# Designing a minibinder against a bacterial YCII-related domain-containing protein

Target sequence: MAEQPARPIRYVVIHKPGPAWQYGVDYRQQEGVGEHVQHYLKLHEQGKLQLGGPFLIPDVGGMMITTKEVSQEEIEAFAAADPAVRAGLLIYEVRPWMTAMEKES

Starting binder sequence: MSPGQEARAILRRMYARLSPRERRQFFRATNSPEALLRFARRQSPEVRAALLRVYPRQLRAVLAQ

Predicted structure:
């Protein structure tokens, strides 16, 4: 029999202010944030983004959480291609995350 | 151009030249003032000055020792 997955794994992209970020300026006013949002809307439209958005503490950043079908290699490449990352507005780290506790639908 | 705008432009150019490994190192360096200072010591004087202006809390704490 084909082996079933041992554990439910998702990937979390943690975003932090990068070298181009303007501290004290609302995230909606940062140059390049629109392109960042549009980049992840593409992942969402592909059915590969489970949840995403900014933390509501100023100058902290945000996170994006993949669906279970997304591999680490795929999300690493996607995150690196973000125009906001390429321009240095945001920096990122991809973290594997086991969803050990998930609310039943 | 304001001094803050100039500092961010300097850092944006620095970041653009980093390899993927160096970008991961930079992400981790922003986790503490000591780590950011170690990163800054490997950079040109221009980049170090820009880091101080953009990340003053992290660097000021170490420099004030």
């Amino acid at each position: 029999m084909a082996e079933q997955p041992a554990r439910p794994i998702r990937y979390v992209v943690i975003h932090k202010p990068g070298p181009a970020w303007q501290y004290g300026v609302d995230y909606r006013q940062q140059e390049g944030v629109g392109e960042h949002v549009q980049h992840y809307l593409k992942l969402h439209e592909q059915g590969k983004l489970q949840l995403g958005g900014p933390f509501l503490i100023p100058d902290v950043g945000g996170m994006m959480i993949t669906t279970k079908e997304v591999s680490q290699e795929e999300i690493e490449a996607f995150a690196a291609a973000d125009p906001a990352v390429r321009a240095g507005l945001l920096i990122y780290e991809v973290r594997p995350w086991m969803t050990a506790m998930e609310k039943e639908s | 151009m304001s001094p803050g705008q100039e500092a961010r432009a300097i850092l944006r150019r620095m970041y653009a030249r980093l390899s993927p490994r160096e970008r991961r190192q930079f992400f981790r360096a922003t986790n503490s003032p000591e780590a950011l200072l170690r990163f800054a010591r490997r950079q040109s004087p221009e980049v170090r000055a820009a880091l101080l202006r953009v990340y003053p809390r992290q660097l000021r704490a170490v420099l004030a020792q």

Every structure and binding outcome here comes from computation rather than experiment.

## Trial 1: F27W

Modeling suggests that, upon F27W, the binder loses affinity for the target. Phe27, on the binder's second helix, rests against target strand residues Ile14, Lys16, Ile91, Tyr92 and Glu93, and its backbone hydrogen-bonds to Lys16. Tryptophan keeps these contacts, so they do not explain the loss, though the larger ring may fit less comfortably. The starting design remains the parent sequence.

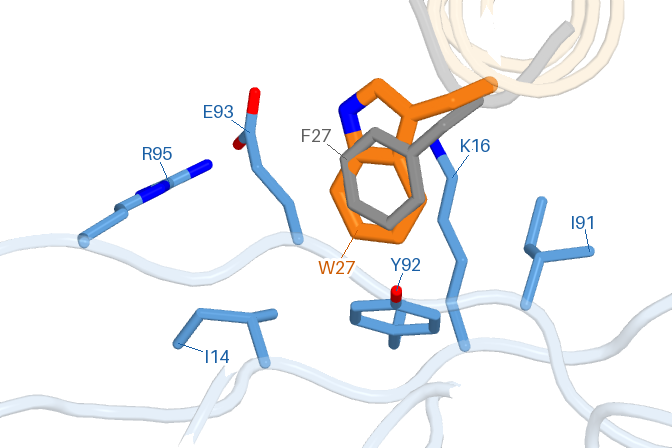
F27W, with the old side chain gray, the new one orange and target residues, including Ile14, Lys16 and Ile91, blue. In every panel, a dashed line is a polar contact in that particular model; the description keeps to bonds found in a majority of the models.

## Trial 2: R8E, Y15R and F27H

The predicted binding outlook for R8E, Y15R and F27H is strongly negative. In the parent sequence, Arg8 meets target Ala20 and Gln22, Tyr15 meets target Pro19, Gly88 and Ile91, and Phe27 covers the strands. The variant cannot be placed reliably and is dropped. Making largely nonpolar contacts more polar may hurt, as may the charge reversal, but their effects cannot be separated.

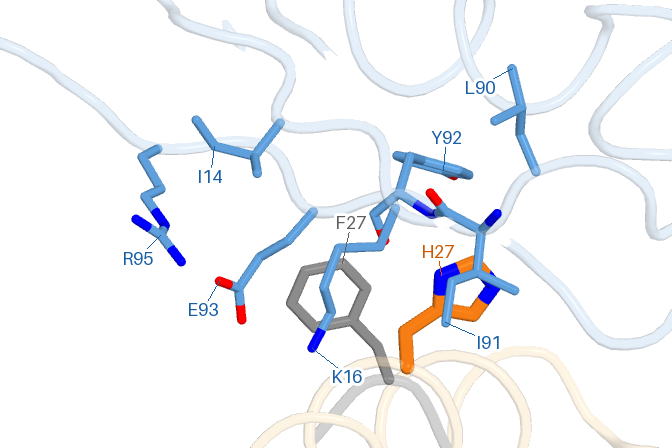
F27H overlaid on the parent's pose, near target Ile14, Lys16, Ile91 and Glu93.

## Trial 3: Y15W

In summary, Y15W is a large predicted improvement. On the binder's first helix, Trp15 keeps tyrosine's contacts with target Pro19, Gly88 and Ile91 and adds hydrogen bonding to the target backbone at Val85 and Arg86. The indole NH plausibly reaches carbonyls at the end of that helix while the broad ring covers nonpolar surface. Binder Arg12 also gains contact with target Ala20, and binder Thr30 with target Ile91. Y15W joins the parent sequence.

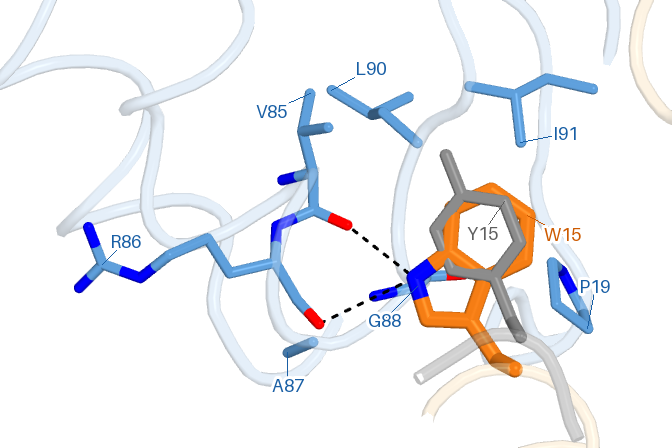
Y15W among target Pro19, Val85, Arg86, Gly88 and Ile91.

## Trial 4: W15L

Modeling suggests that W15L costs the binder much of its affinity. No dependable bound arrangement emerges. Leucine is hydrophobic, but it is smaller than tryptophan and its side chain cannot hydrogen-bond to target Val85 or Arg86, so nonpolar character alone seems insufficient here. Trp15 stays.

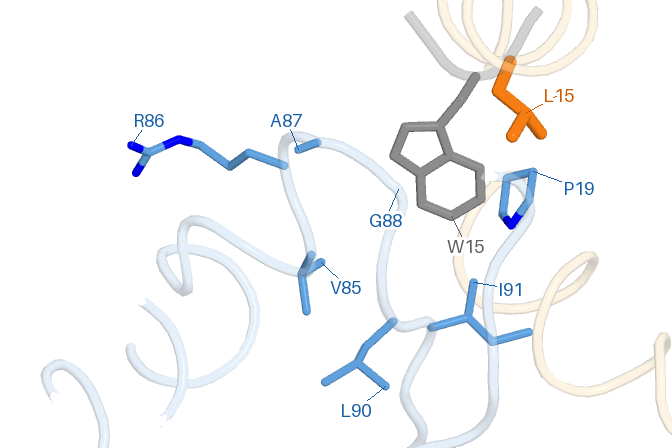
W15L overlaid on the parent's pose, beside target Pro19, Val85, Arg86 and Ile91.

## Trial 5: R8E, L18Y and T30F

For R8E, L18Y and T30F, the computed outlook is very unfavorable. The variant's position on the target is uncertain. T30F removes the hydroxyl that can hydrogen-bond to target Lys16, R8E reverses the charge beside target Ala20 and Gln22, and L18Y alters a binder loop residue with no regular target contact. Any of them could contribute, and none is kept.

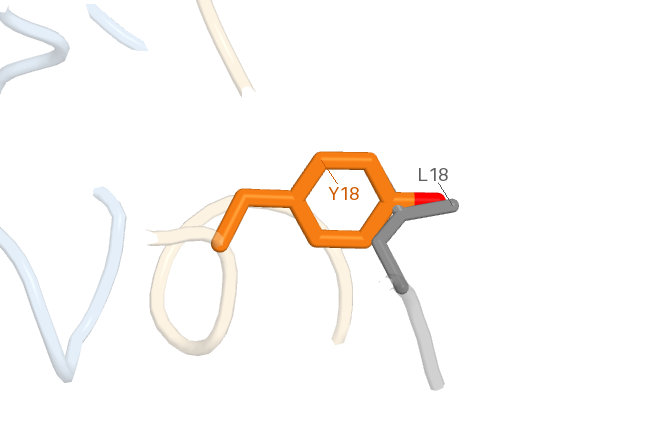
L18Y overlaid on the parent's pose, with no target residue close enough to draw.

## Trial 6: F26W, T30D and R57N

Taken together, F26W, T30D and R57N are a major predicted setback. In the parent sequence, Phe26 lies against target Pro19 and Ile91, Thr30 engages target Lys16 and Ile91, and Arg57 has no lasting contact. A bulkier ring or a carboxylate beside nonpolar Ile91 might disturb this patch, but there is no trustworthy complex to check. All three are discarded.

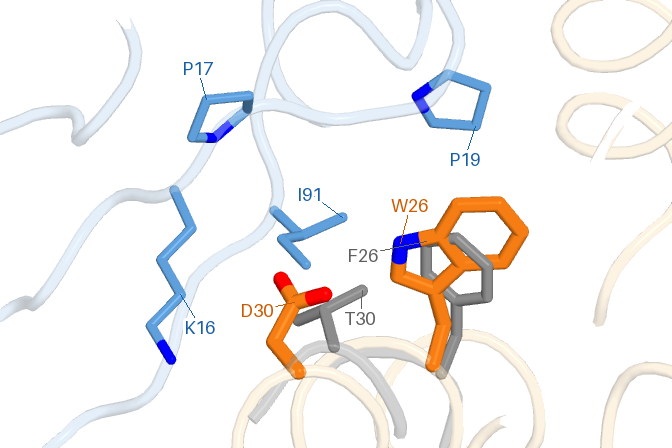
F26W and T30D with target Lys16, Pro17, Pro19 and Ile91.

## Trial 7: R12M, R28E and N31L

With R12M, R28E and N31L, modeled affinity falls sharply. The binding mode is unresolved. Leucine cannot reproduce the hydrogen bond from binder Asn31 to target Lys16. Binder Arg12, which touches target Ala20, and binder Arg28, which has no consistent partner, both lose their positive charge. Either kind of loss could matter, and the parent sequence stands.

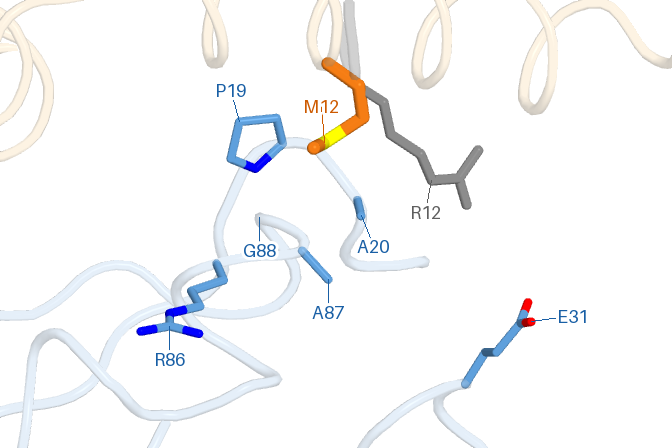
R12M near target Pro19, Ala20, Glu31 and Ala87.

## Trial 8: R12E

The predicted outlook for R12E is strongly negative. Binder Glu12 touches target Ala20 just as arginine does, so that contact does not account for the result. Charge is a possible cause: target Glu31 is nearby and could favor arginine while repelling glutamate. Arg12 is retained.

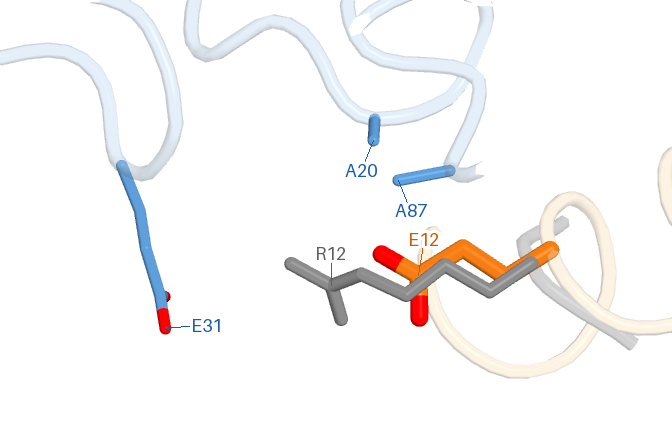
R12E with target Ala20, Glu31 and Ala87.

## Trial 9: L11H, F26Y and N31S

Overall, L11H, F26Y and N31S amount to a large computed setback. The variant finds no convincing placement and is set aside. Binder Leu11 and Phe26 provide nonpolar cover around target Pro19 and Ile91, where histidine and tyrosine would introduce polar groups. Serine may also be too short to inherit binder Asn31's hydrogen bond to target Lys16. The trial does not distinguish these explanations.

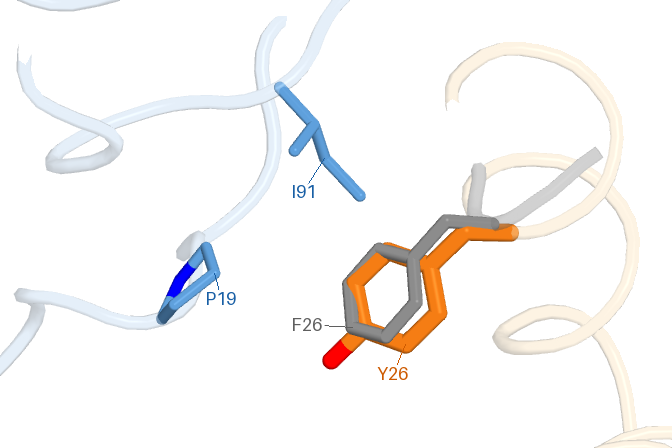
F26Y beside target Pro19 and Ile91.

## Trial 10: R8P, F26V and F27Y

Modeling suggests that, upon R8P, F26V and F27Y, the binder loses a great deal of affinity. Its new contacts cannot be assigned reliably. Proline may distort the binder's first helix beside target Ala20 and Gln22, valine offers less surface to target Ile91, and tyrosine adds a hydroxyl against the target strands. Each is a possible cause, and none carries forward.

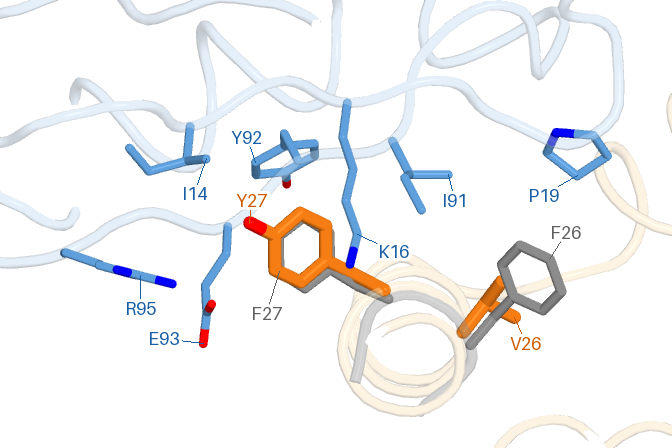
F27Y and F26V with target Ile14, Lys16, Pro19, Ile91 and Glu93.

## Trial 11: G4A, Q5E and Q58H

The computed binding outlook for G4A, Q5E and Q58H is positive. None of these binder positions holds a stable target contact before or after, so direct contacts leave the gain unexplained. Alanine favors helices more than glycine does and might steady the first helix, but no replacement can be credited individually. All three enter the parent sequence.

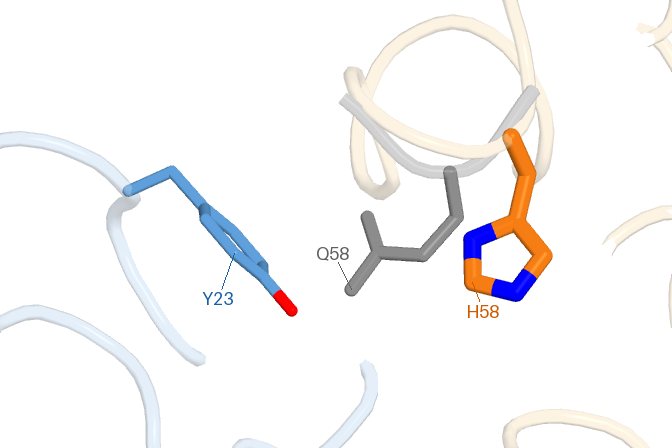
Q58H near target Tyr23.

## Trial 12: P20E, R23K and A29L

In sum, P20E, R23K and A29L are a predicted setback. Binder Glu20 newly grazes target Ala80 and Arg86, binder Lys23 brushes Arg86 but no longer Val85, and binder position 29 remains unengaged. Elsewhere, binder Trp15 gains target Ala87 and binder Arg24 gains target Tyr92, while binder Tyr55 and Pro56 both lose target Tyr23. That loss may outweigh the gains. The parent sequence is unchanged.

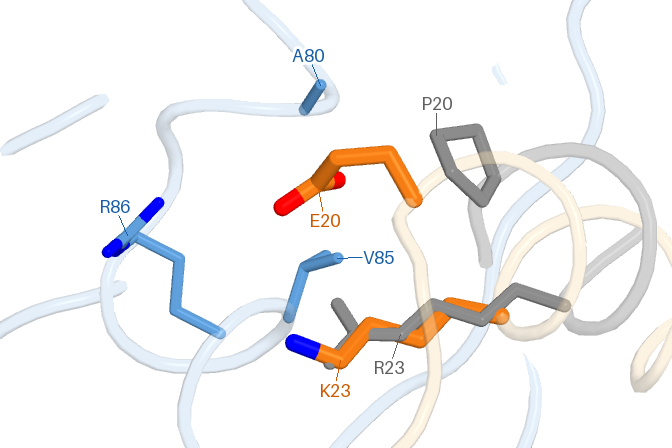
R23K and P20E with target Ala80, Val85 and Arg86.

## Trial 13: R23Y

Upon R23Y, the binder's modeled affinity drops steeply. Binder Arg23 only skims target Val85 and Arg86, yet the variant has no well-defined bound position. Such light contacts hardly explain the effect; a rigid ring might crowd the region where binder Trp15 hydrogen-bonds. Arg23 stays.

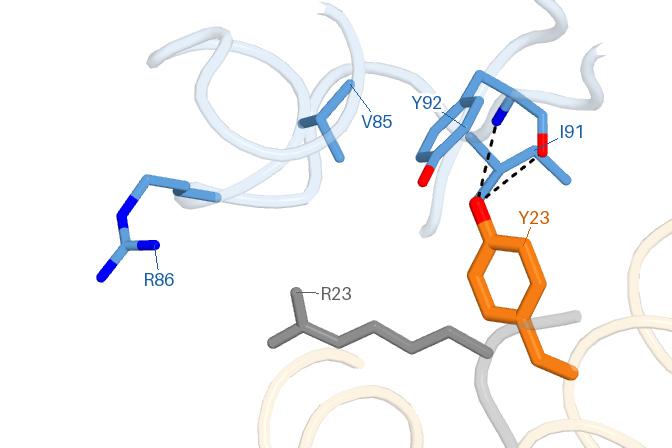
R23Y near target Val85, Arg86, Ile91 and Tyr92.

## Trial 14: R57M

For R57M, the predicted outlook is roughly neutral. Arg57, on the binder's fifth helix, makes glancing contact with target Tyr23, which methionine does not maintain. That contact and the positive charge appear to contribute little. The replacement is not adopted.

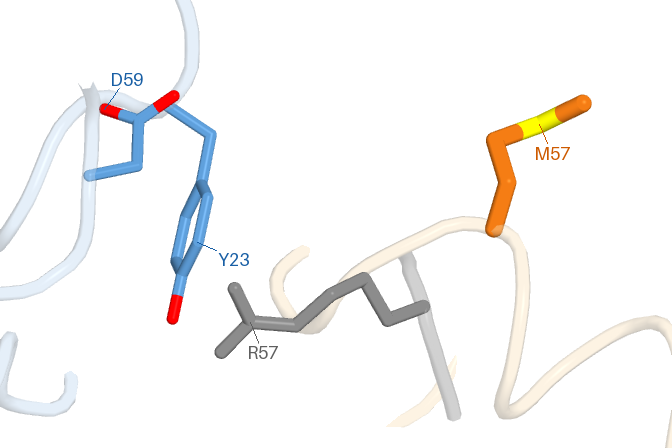
R57M with target Tyr23 and Asp59.

## Trial 15: R8N

In short, R8N is a large predicted setback. Binder Arg8 lies along target Ala20 and Gln22, whereas asparagine only just reaches target Pro19 and Ala20. Arginine's length, and perhaps its charge, seems to suit this loop. The parent sequence keeps Arg8.

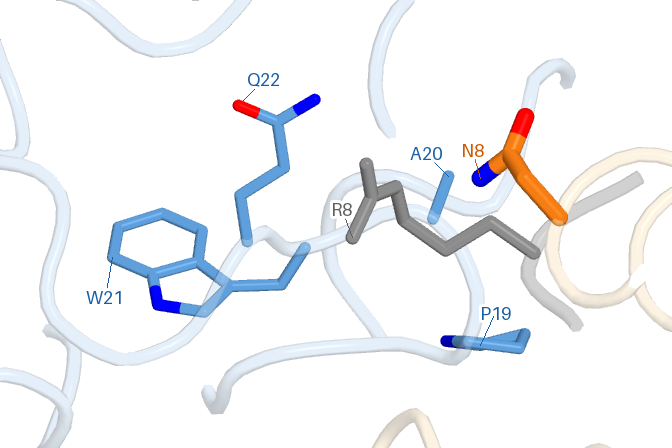
R8N beside target Pro19, Ala20, Trp21 and Gln22.

## Trial 16: R12I, F26E and V54W

Modeling suggests that R12I, F26E and V54W greatly reduce affinity. No credible complex results. R12I removes the charge near target Ala20, F26E puts a carboxylate where a ring meets target Ile91, and V54W adds bulk where valine lightly touches target Pro19, Trp21 and Tyr23. Their individual effects are unknown, and none is kept.

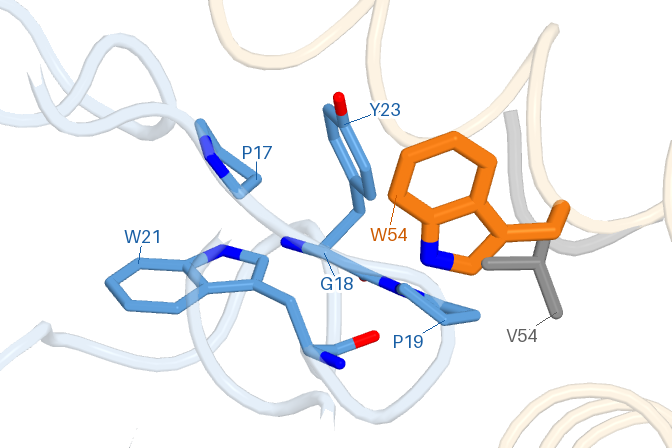
V54W overlaid on the parent's pose, near target Pro19, Trp21 and Tyr23.

## The design with G4A, Q5E, Y15W and Q58H

The best design comes from trial 11. Its interface is modeled with confidence, and it is predicted to bind far better than the starting design.

Final binder sequence: MSPAEEARAILRRMWARLSPRERRQFFRATNSPEALLRFARRQSPEVRAALLRVYPRHLRAVLAQ

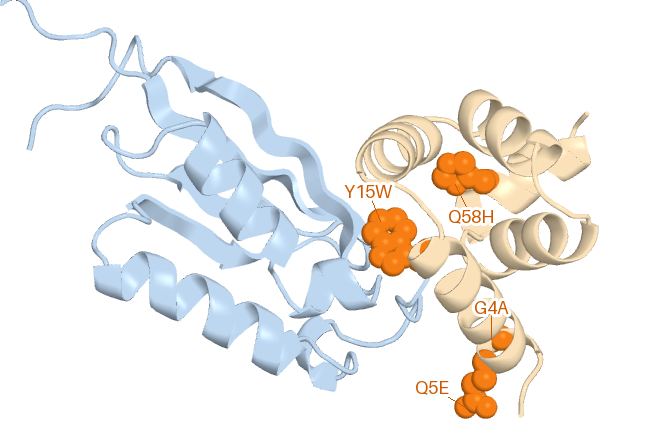
The final complex, with the target pale blue, the binder pale orange and side chains that differ from the start as orange spheres.

## What the target wants from a binder

The predictions favor nonpolar cover over target Pro19 and Ile91, bordered by hydrogen bonds. The clearest preference is for tryptophan over tyrosine or leucine at binder position 15, where it both covers this patch and bonds to the target backbone at Val85 and Arg86. Phenylalanine is preferred to tryptophan at binder position 27, against the strands, and arginine is favored at positions 8 and 12, beside the target loop around Ala20.

Binder Leu11 and Phe26 extend the nonpolar contact, while Thr30 and Asn31 offer polar side chains to target Lys16. These four are changed only in combinations, so their individual requirements are less certain. In the final model, binder Tyr55 and Pro56 rest against target Tyr23, and Tyr55 hydrogen-bonds to the target backbone at Pro17 and Gly18. Ala4, Glu5 and His58 help as a group without steady contacts of their own.

The predictions argue against asparagine at binder position 8, glutamate at 12, leucine at 15, tyrosine at 23 and tryptophan at 27. They also disfavor every tested combination that replaces several interface residues at once.